Substitutions in a nanobody against a MoaD/ThiS family protein

The target is a MoaD/ThiS family protein from a Candidatus Bathyarchaeota archaeon.

Target sequence: MSVTVKFVGSLRNLTGRGRITLKVDGEKALKEIIDMIIKDFPKTNVLLDPELKNPKPNTLIIVNEKEISVLNGLETIIKDGDEIVFVPVSHGG

Starting nanobody, numbered sequentially rather than by an antibody scheme: QVQLVESGGGLVQAGGSLRLSCAASGITFRINIMAWYRQDPGKQRALVARILRLGQTAYDDSVKGRFTISRDNAKNTVHLQMNSLKPEDTAVYYCNALFVDIDEEYWGQGTQVTVSS

Backbone model:
């Protein structure tokens, strides 16, 4: 299956490009997709809190235009043609 | 090309309400995230509320329960309904739009909100 991954703004520095396409065998949980990304682009490991295995609070993860908190978080199942977007969020004042 | 124009700011007494509006024009790509930020003198802009294209919202803790963000995707507008206003809500409010497909971010010119005690 094919999955599009986008890194917005300053996050594009983690891969050296704003967009990558992953070829994946079968449907996977979002965490598995992130682990695959980290294997290819080690700097992307900052996207997860290693102690809690959760997204960092300063990064928004959007799957098919829905932020993952209304899905299954890191256990959200990623399917063929899905779009995953990483967006930096600014801290409030 | 892309322009964001805010309206609806002004002077209001504490406990009152305002509705901010932002109209986006020159749109050739979907707007993934629309947001309202505020800026206090001498500080950086801070997120007040954001809304994703499919309607999912998030709010700064200081405005939860008082402010409501909404958007109309057909008109490319975003609104901030500001209820139970307090003097500390006084700031310049900015409309913001993020276009993921082209990795671009646009800002309005800002609208002043002043809440008198």
């Amino acid at each position: 299956m094919s999955v599009t991954v986008k890194f917005v703004g300053s996050l594009r520095n983690l891969t050296g490009r704003g967009r990558i396409t992953l070829k994946v065998d079968g449907e996977k949980a979002l965490k598995e997709i992130i682990d695959m990304i980290i294997k290819d682009f080690p700097k992307t490991n900052v996207l997860l809190d290693p102690e809690l295995k959760n997204p960092k609070p300063n990064t928004l993860i959007i799957v098919n235009e829905k932020e993952i908190s209304v899905l299954n978080g890191l256990e959200t199942i990623i399917k063929d043609g899905d779009e995953i977007v990483f967006v930096p969020v600014s801290h409030g004042g | 090309q892309v322009q964001l124009v805010e309206s609806g700011g002004g002077l209001v007494q504490a406990g009152g309400s305002l509705r901010l509006s932002c109209a986006a024009s020159g749109i050739t790509f979907r707007i993934n995230i629309m947001a309202w930020y505020r800026q206090d003198p001498g500080k950086q802009r801070a997120l007040v509320a954001r809304i994703l294209r499919l309607g999912q919202t998030a709010y700064d803790d200081s405005v939860k329960g008082r402010f409501t963000i909404s958007r109309d995707n057909a008109k490319n507008t975003v609104h901030l309904q500001m209820n139970s206003l307090k003097p500390e809500d006084t700031a310049v409010y900015y409309c913001n739009a993020l276009f993921v497909d082209i990795d671009e971010e646009y800002w309005g010119q800002g609208t002043q909100v002043t809440v008198s005690s």

All structures and binding effects described here are computed predictions, not laboratory measurements.

1. The substitutions I to L at position 33 (CDR1) and D to V at position 103 (CDR3) are predicted to outperform the starting design. V103 gives up the aspartate's salt bridge with target R12 but lies against target K6, V8, R12 and G18, suggesting that nonpolar contact can replace charge pairing here. Position 33 remains marginal. The pose also shifts, bringing the nanobody framework to target S90 and H91, so the credit cannot be assigned. Both substitutions are carried forward.

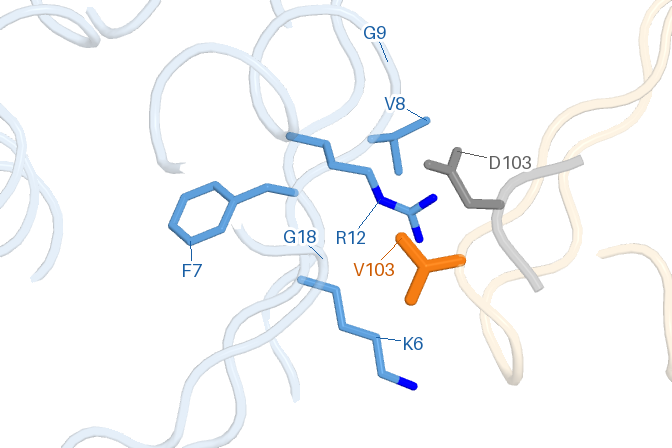
D to V at position 103 near target K6, V8, R12 and G18, with the old side chain gray, the new one orange and target residues blue. Each close-up shows one of several predicted models, with close polar atoms joined by dashes; only those that persist from model to model count as bonds in the text.

2. The predicted verdict on L to K at position 54 and Q to S at position 56, both in CDR2, is greatly reduced binding. L54 rests against target E65, which K54 only grazes despite its opposite charge. Q56 hydrogen-bonds to the backbone of target E67 and contacts target V70; serine is probably too short to do the same.

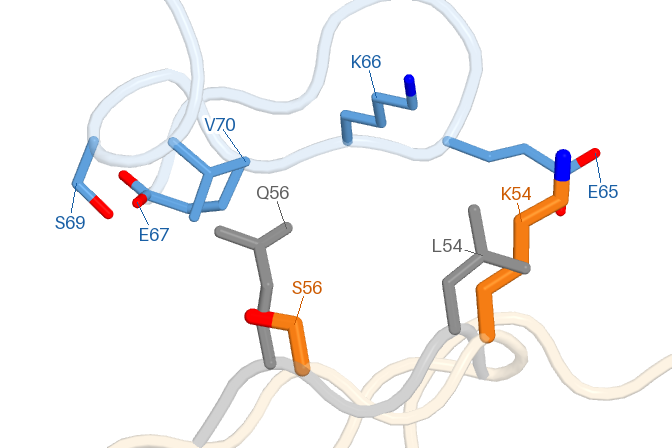
L to K at position 54 and Q to S at position 56, with target E65, E67 and V70.

3. Our model suggests that V to H at position 103 with E to Y at position 105, both in CDR3, strongly hinders recognition of the target. H103 gains a hydrogen bond to the backbone of target F7 but leaves target K6 and V8. Y105 only brushes target V8, which E105 contacts firmly. Framework contacts with target S90 and H91 are also lost.

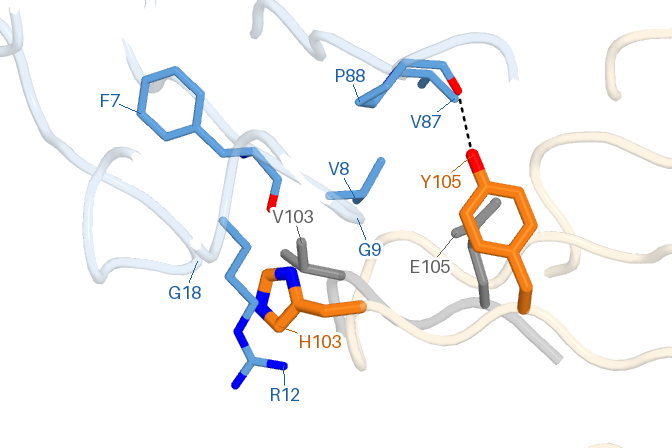
V to H at position 103 and E to Y at position 105, with target F7, V8, R12 and V87.

4. The bottom line on R to H at position 53 (CDR2) and L to Y at position 98 (CDR3) is much poorer predicted binding. The variant cannot be placed reliably on the target, so its contacts are unknown. It replaces both an arginine that forms a salt bridge with target E65 and a leucine seated against target V8 and V87.

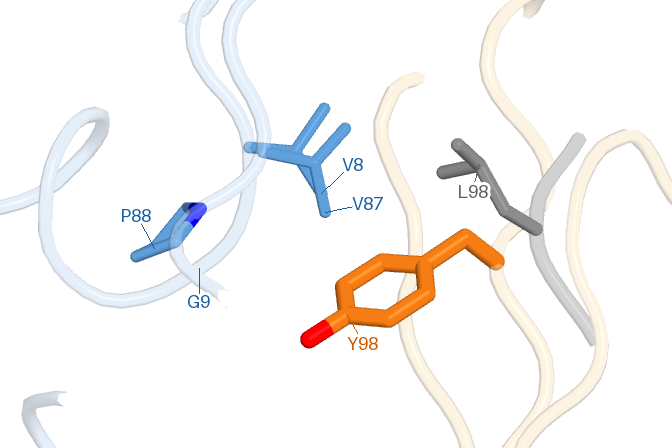
L to Y at position 98, with target V8, G9, V87 and P88.

5. For N to R at position 32 (CDR1) and R to W at position 50 (CDR2), the predicted call is enhanced binding. N32 hydrogen-bonds to target E65, whereas the longer R32 forms a salt bridge with target E83 and lies against target V85, despite the nearby positive charge of target K6. W50 keeps the contact with target L60 and extends its broad ring to target E67. Either change could account for the gain, and this variant becomes the best design so far.

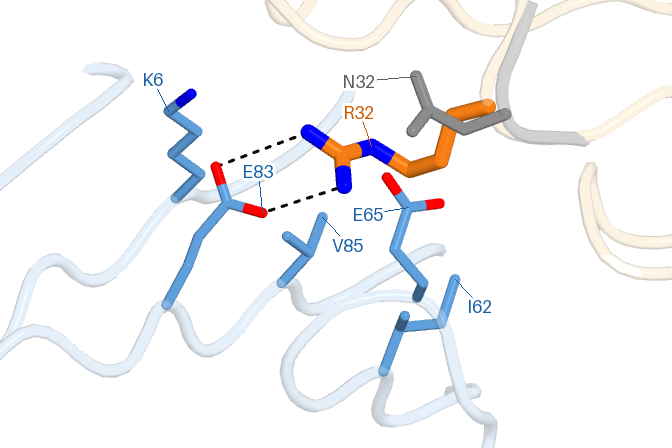
N to R at position 32, with target K6, E65, E83 and V85.

6. The substitutions R to K at position 53 and L to Y at position 98 are predicted to underperform the best design so far. K53 still touches target E65 but lacks the salt bridge, perhaps because lysine has less reach than arginine. Y98 keeps target V8 and V87 and adds target P88, but that wider contact does not make the pair favorable.

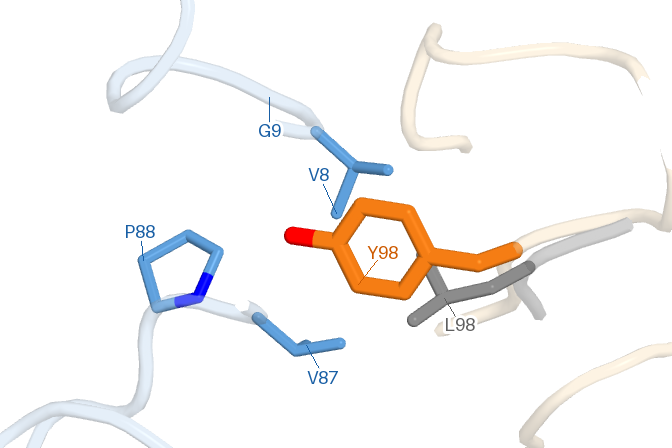
L to Y at position 98, with target V8, V87 and P88.

7. The predicted verdict on R to N at position 32 and L to D at position 98 is reduced binding. Restoring asparagine removes the contacts with target E83 and V85. D98 loses target V87 and places a carboxylate beside the nonpolar target V8, which is probably costly.

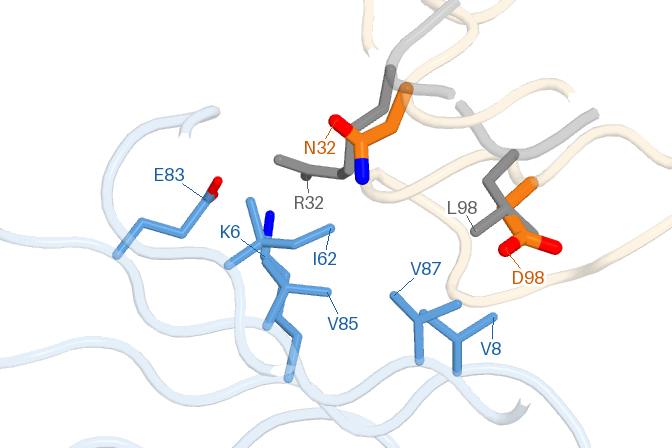
R to N at position 32 and L to D at position 98, with target V8, E83, V85 and V87.

8. Our model suggests that R to W at position 53 with Q to D at position 56 severely hinders recognition. The salt bridge from position 53 to target E65 disappears, and W53 finds no stable partner. D56 loses the glutamine's hydrogen bonds to the backbone and side chain of target E67, whose negative charge may also repel it.

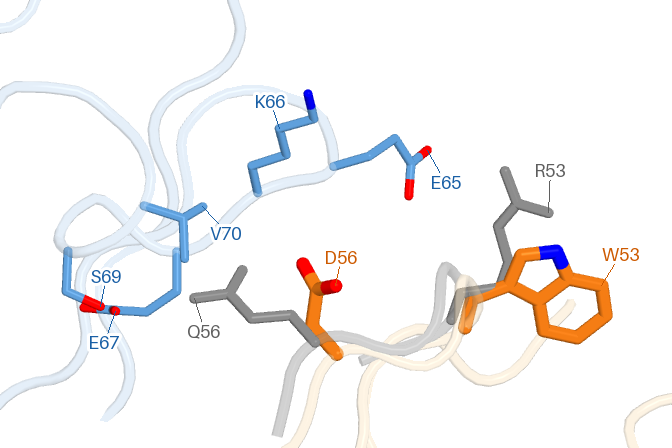
R to W at position 53 and Q to D at position 56, with target E65, E67 and V70.

9. The bottom line on R to Y at position 32 and L to S at position 52 (CDR2) is far poorer predicted binding. No dependable binding geometry emerges. Tyrosine lacks the charge that pairs R32 with target E83, and serine presumably cannot fill the space L52 occupies against target I62, K66 and E67.

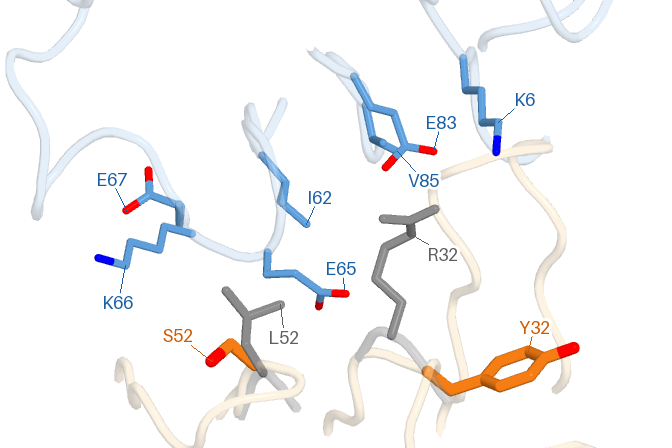
R to Y at position 32 and L to S at position 52, laid onto the earlier design's pose near target I62, K66, E67 and E83.

10. For Q to H at position 56 and V to Y at position 103, the predicted call is sharply reduced binding. H56 contacts target K66 instead of hydrogen-bonding to target E67. Y103 reaches target R19 but loses target F7 and R12, along with a backbone hydrogen bond to target G9. As in variant 3, a ring may suit this site less well than an aliphatic side chain.

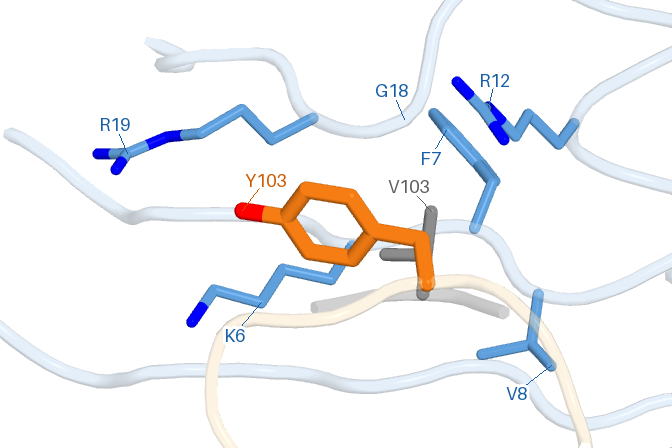
V to Y at position 103, with target K6, F7, R12, G18 and R19.

11. The substitutions R to P at position 32 and E to F at position 104 (CDR3) are predicted to fall far short of the best design so far. Each removes a salt bridge. P32 leaves target E83 and makes no lasting contact, while F104 touches target R12 but lacks the glutamate's complementary charge.

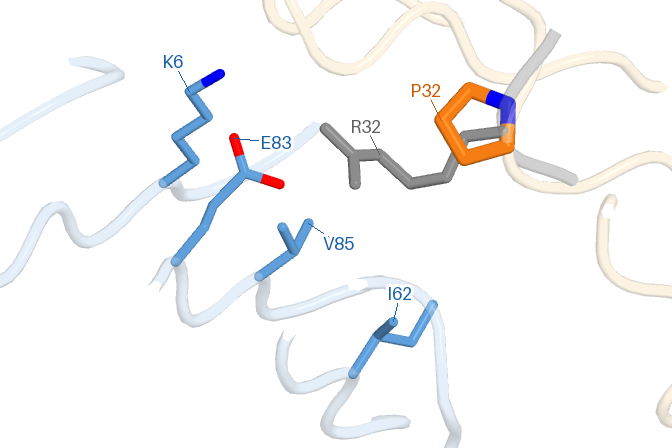
R to P at position 32, with target K6, I62, E83 and V85.

12. The predicted verdict on R to P at position 53 and Q to D at position 56 is greatly reduced binding. The modelled complex is too uncertain for contacts to be read. As in variant 8, the side chains that bond to target E65 and E67 are both replaced, and proline may also distort CDR2.

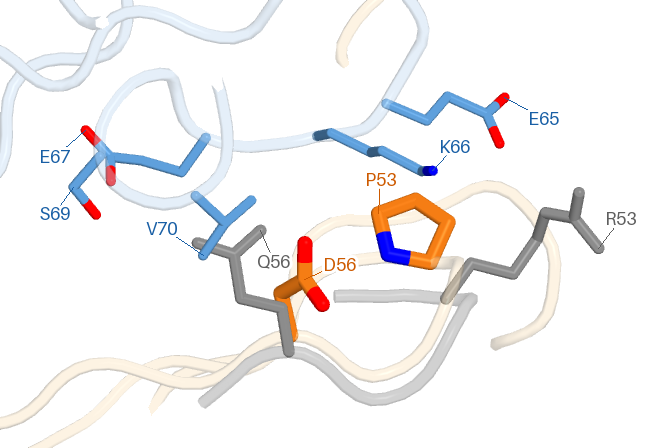
R to P at position 53 and Q to D at position 56, with target E65, K66 and E67.

13. Our model suggests that Q to D at position 56 with V to I at position 100 (CDR3) strongly hinders recognition. I100 preserves the backbone hydrogen bond to target K6, whereas D56 loses its bonds to target E67 and only skims that region. With R53 retained this time, position 56 is the likelier cause, although it is not tested alone.

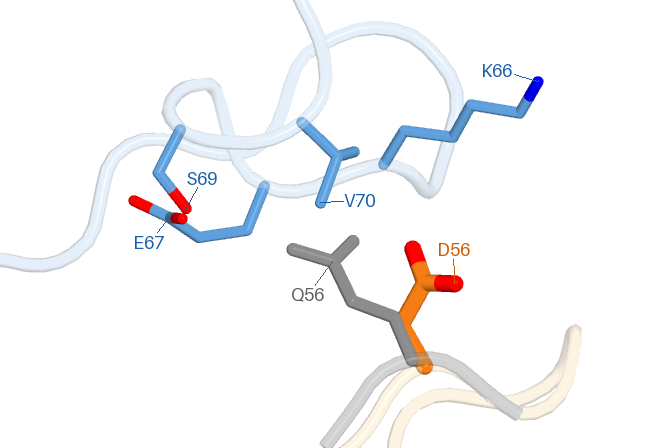
Q to D at position 56, with target K66, E67, S69 and V70.

14. The bottom line on Q to Y at position 56 and V to Y at position 100 is much poorer predicted binding. Y56 lies against target K66 and V70 without bonding to target E67. Y100 keeps its backbone bond to target K6 and adds a hydrogen bond to target E65. Bulk at position 56 appears to be no substitute for the glutamine's amide.

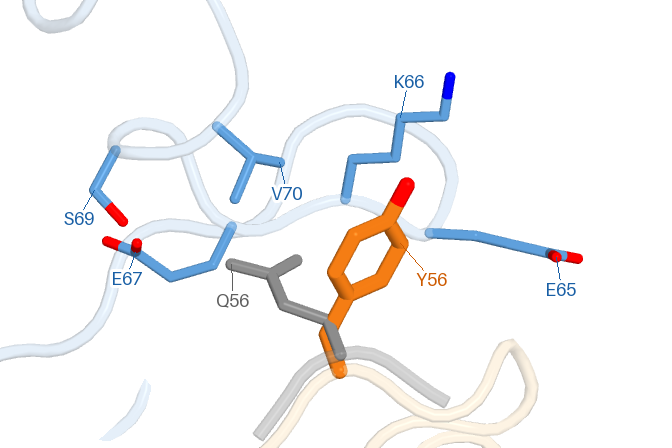
Q to Y at position 56, with target K66, E67 and V70.

15. For W to R at position 50 and E to D at position 105, the predicted call is reduced binding. The restored R50 makes only glancing contact with target L60 and E67, while D105 still meets target V8. This points toward the tryptophan as useful, though the shortened side chain at position 105 may contribute.

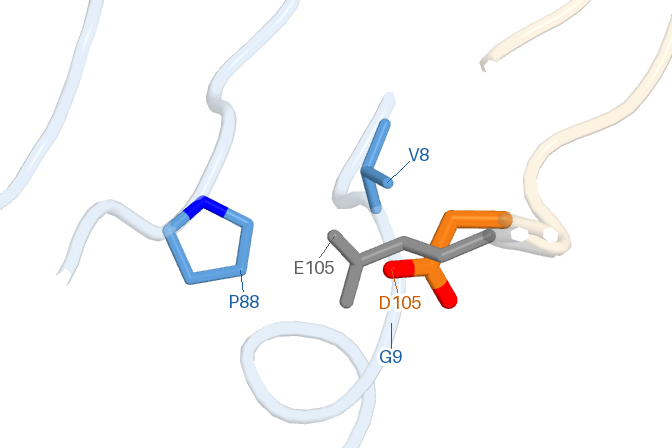
E to D at position 105, with target V8, G9 and P88.

16. The substitutions R to Y at position 32 and L to G at position 98 are predicted to underperform the best design so far by a wide margin. The variant has no trustworthy placement on the target. Tyrosine again removes the charge facing target E83, and glycine leaves no side chain to cover target V8 and V87.

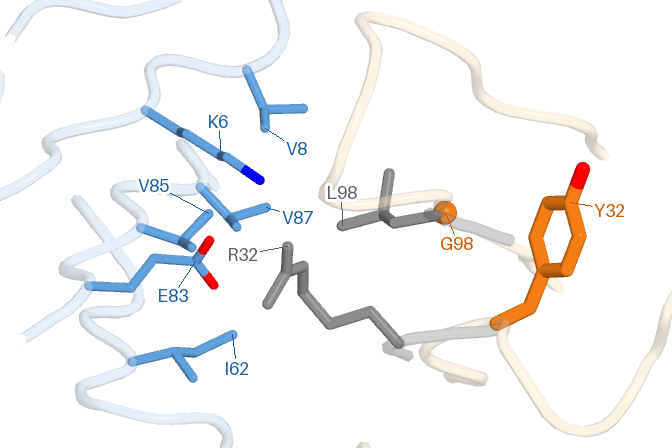
R to Y at position 32 and L to G at position 98, with target V8, E83, V85 and V87.

17. The predicted verdict on R to G at position 30 (CDR1) and V to L at position 103 is essentially unchanged binding. Neither residue at position 30 holds a persistent contact. L103 keeps target K6 and G18 but loses target F7, G9 and R12, while nanobody R32 gains a salt bridge with target E65 that may compensate. The substitutions are not carried forward.

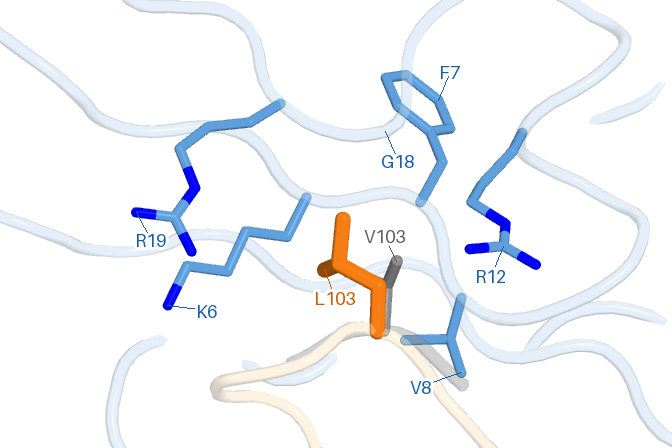
V to L at position 103, with target K6, F7, R12 and G18.

The best design overall is variant 5, which carries R32, L33, W50 and V103. It has a confidently modelled interface and is predicted to bind far better than the starting nanobody.

Final sequence: QVQLVESGGGLVQAGGSLRLSCAASGITFRIRLMAWYRQDPGKQRALVAWILRLGQTAYDDSVKGRFTISRDNAKNTVHLQMNSLKPEDTAVYYCNALFVDIVEEYWGQGTQVTVSS

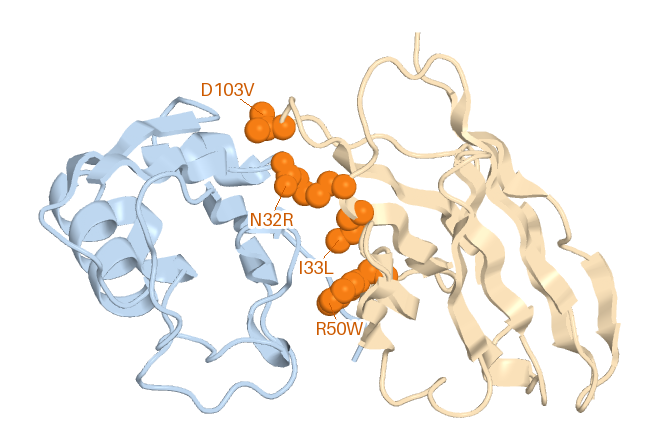
The whole final complex, with the target pale blue, the nanobody pale orange and side chains that differ from the start as orange spheres.

Because every variant changes two positions, the preferences at each are inferences. The predictions most consistently favor Q56, hydrogen-bonded to target E67: every variant with serine, aspartate, histidine or tyrosine there fares far worse. They also favor arginines at positions 32 and 53, facing target E83 and E65, and a glutamate at position 104, facing target R12.

For close nonpolar contact, the predictions favor W50 against target L60, L52 against target I62, L54 beside target E65, and L98 against target V8 and V87. Position 103 appears to suit valine or leucine near target K6 and G18. The backbone of V100 bonds to target K6, and framework residues 44 to 47 meet target V89 to H91, while position 30 appears tolerant. The changes to avoid, on these predictions, are replacing Q56, removing the charges at positions 32, 53 and 104, shrinking the leucines at 52 and 98, and placing rings at 98 or 103.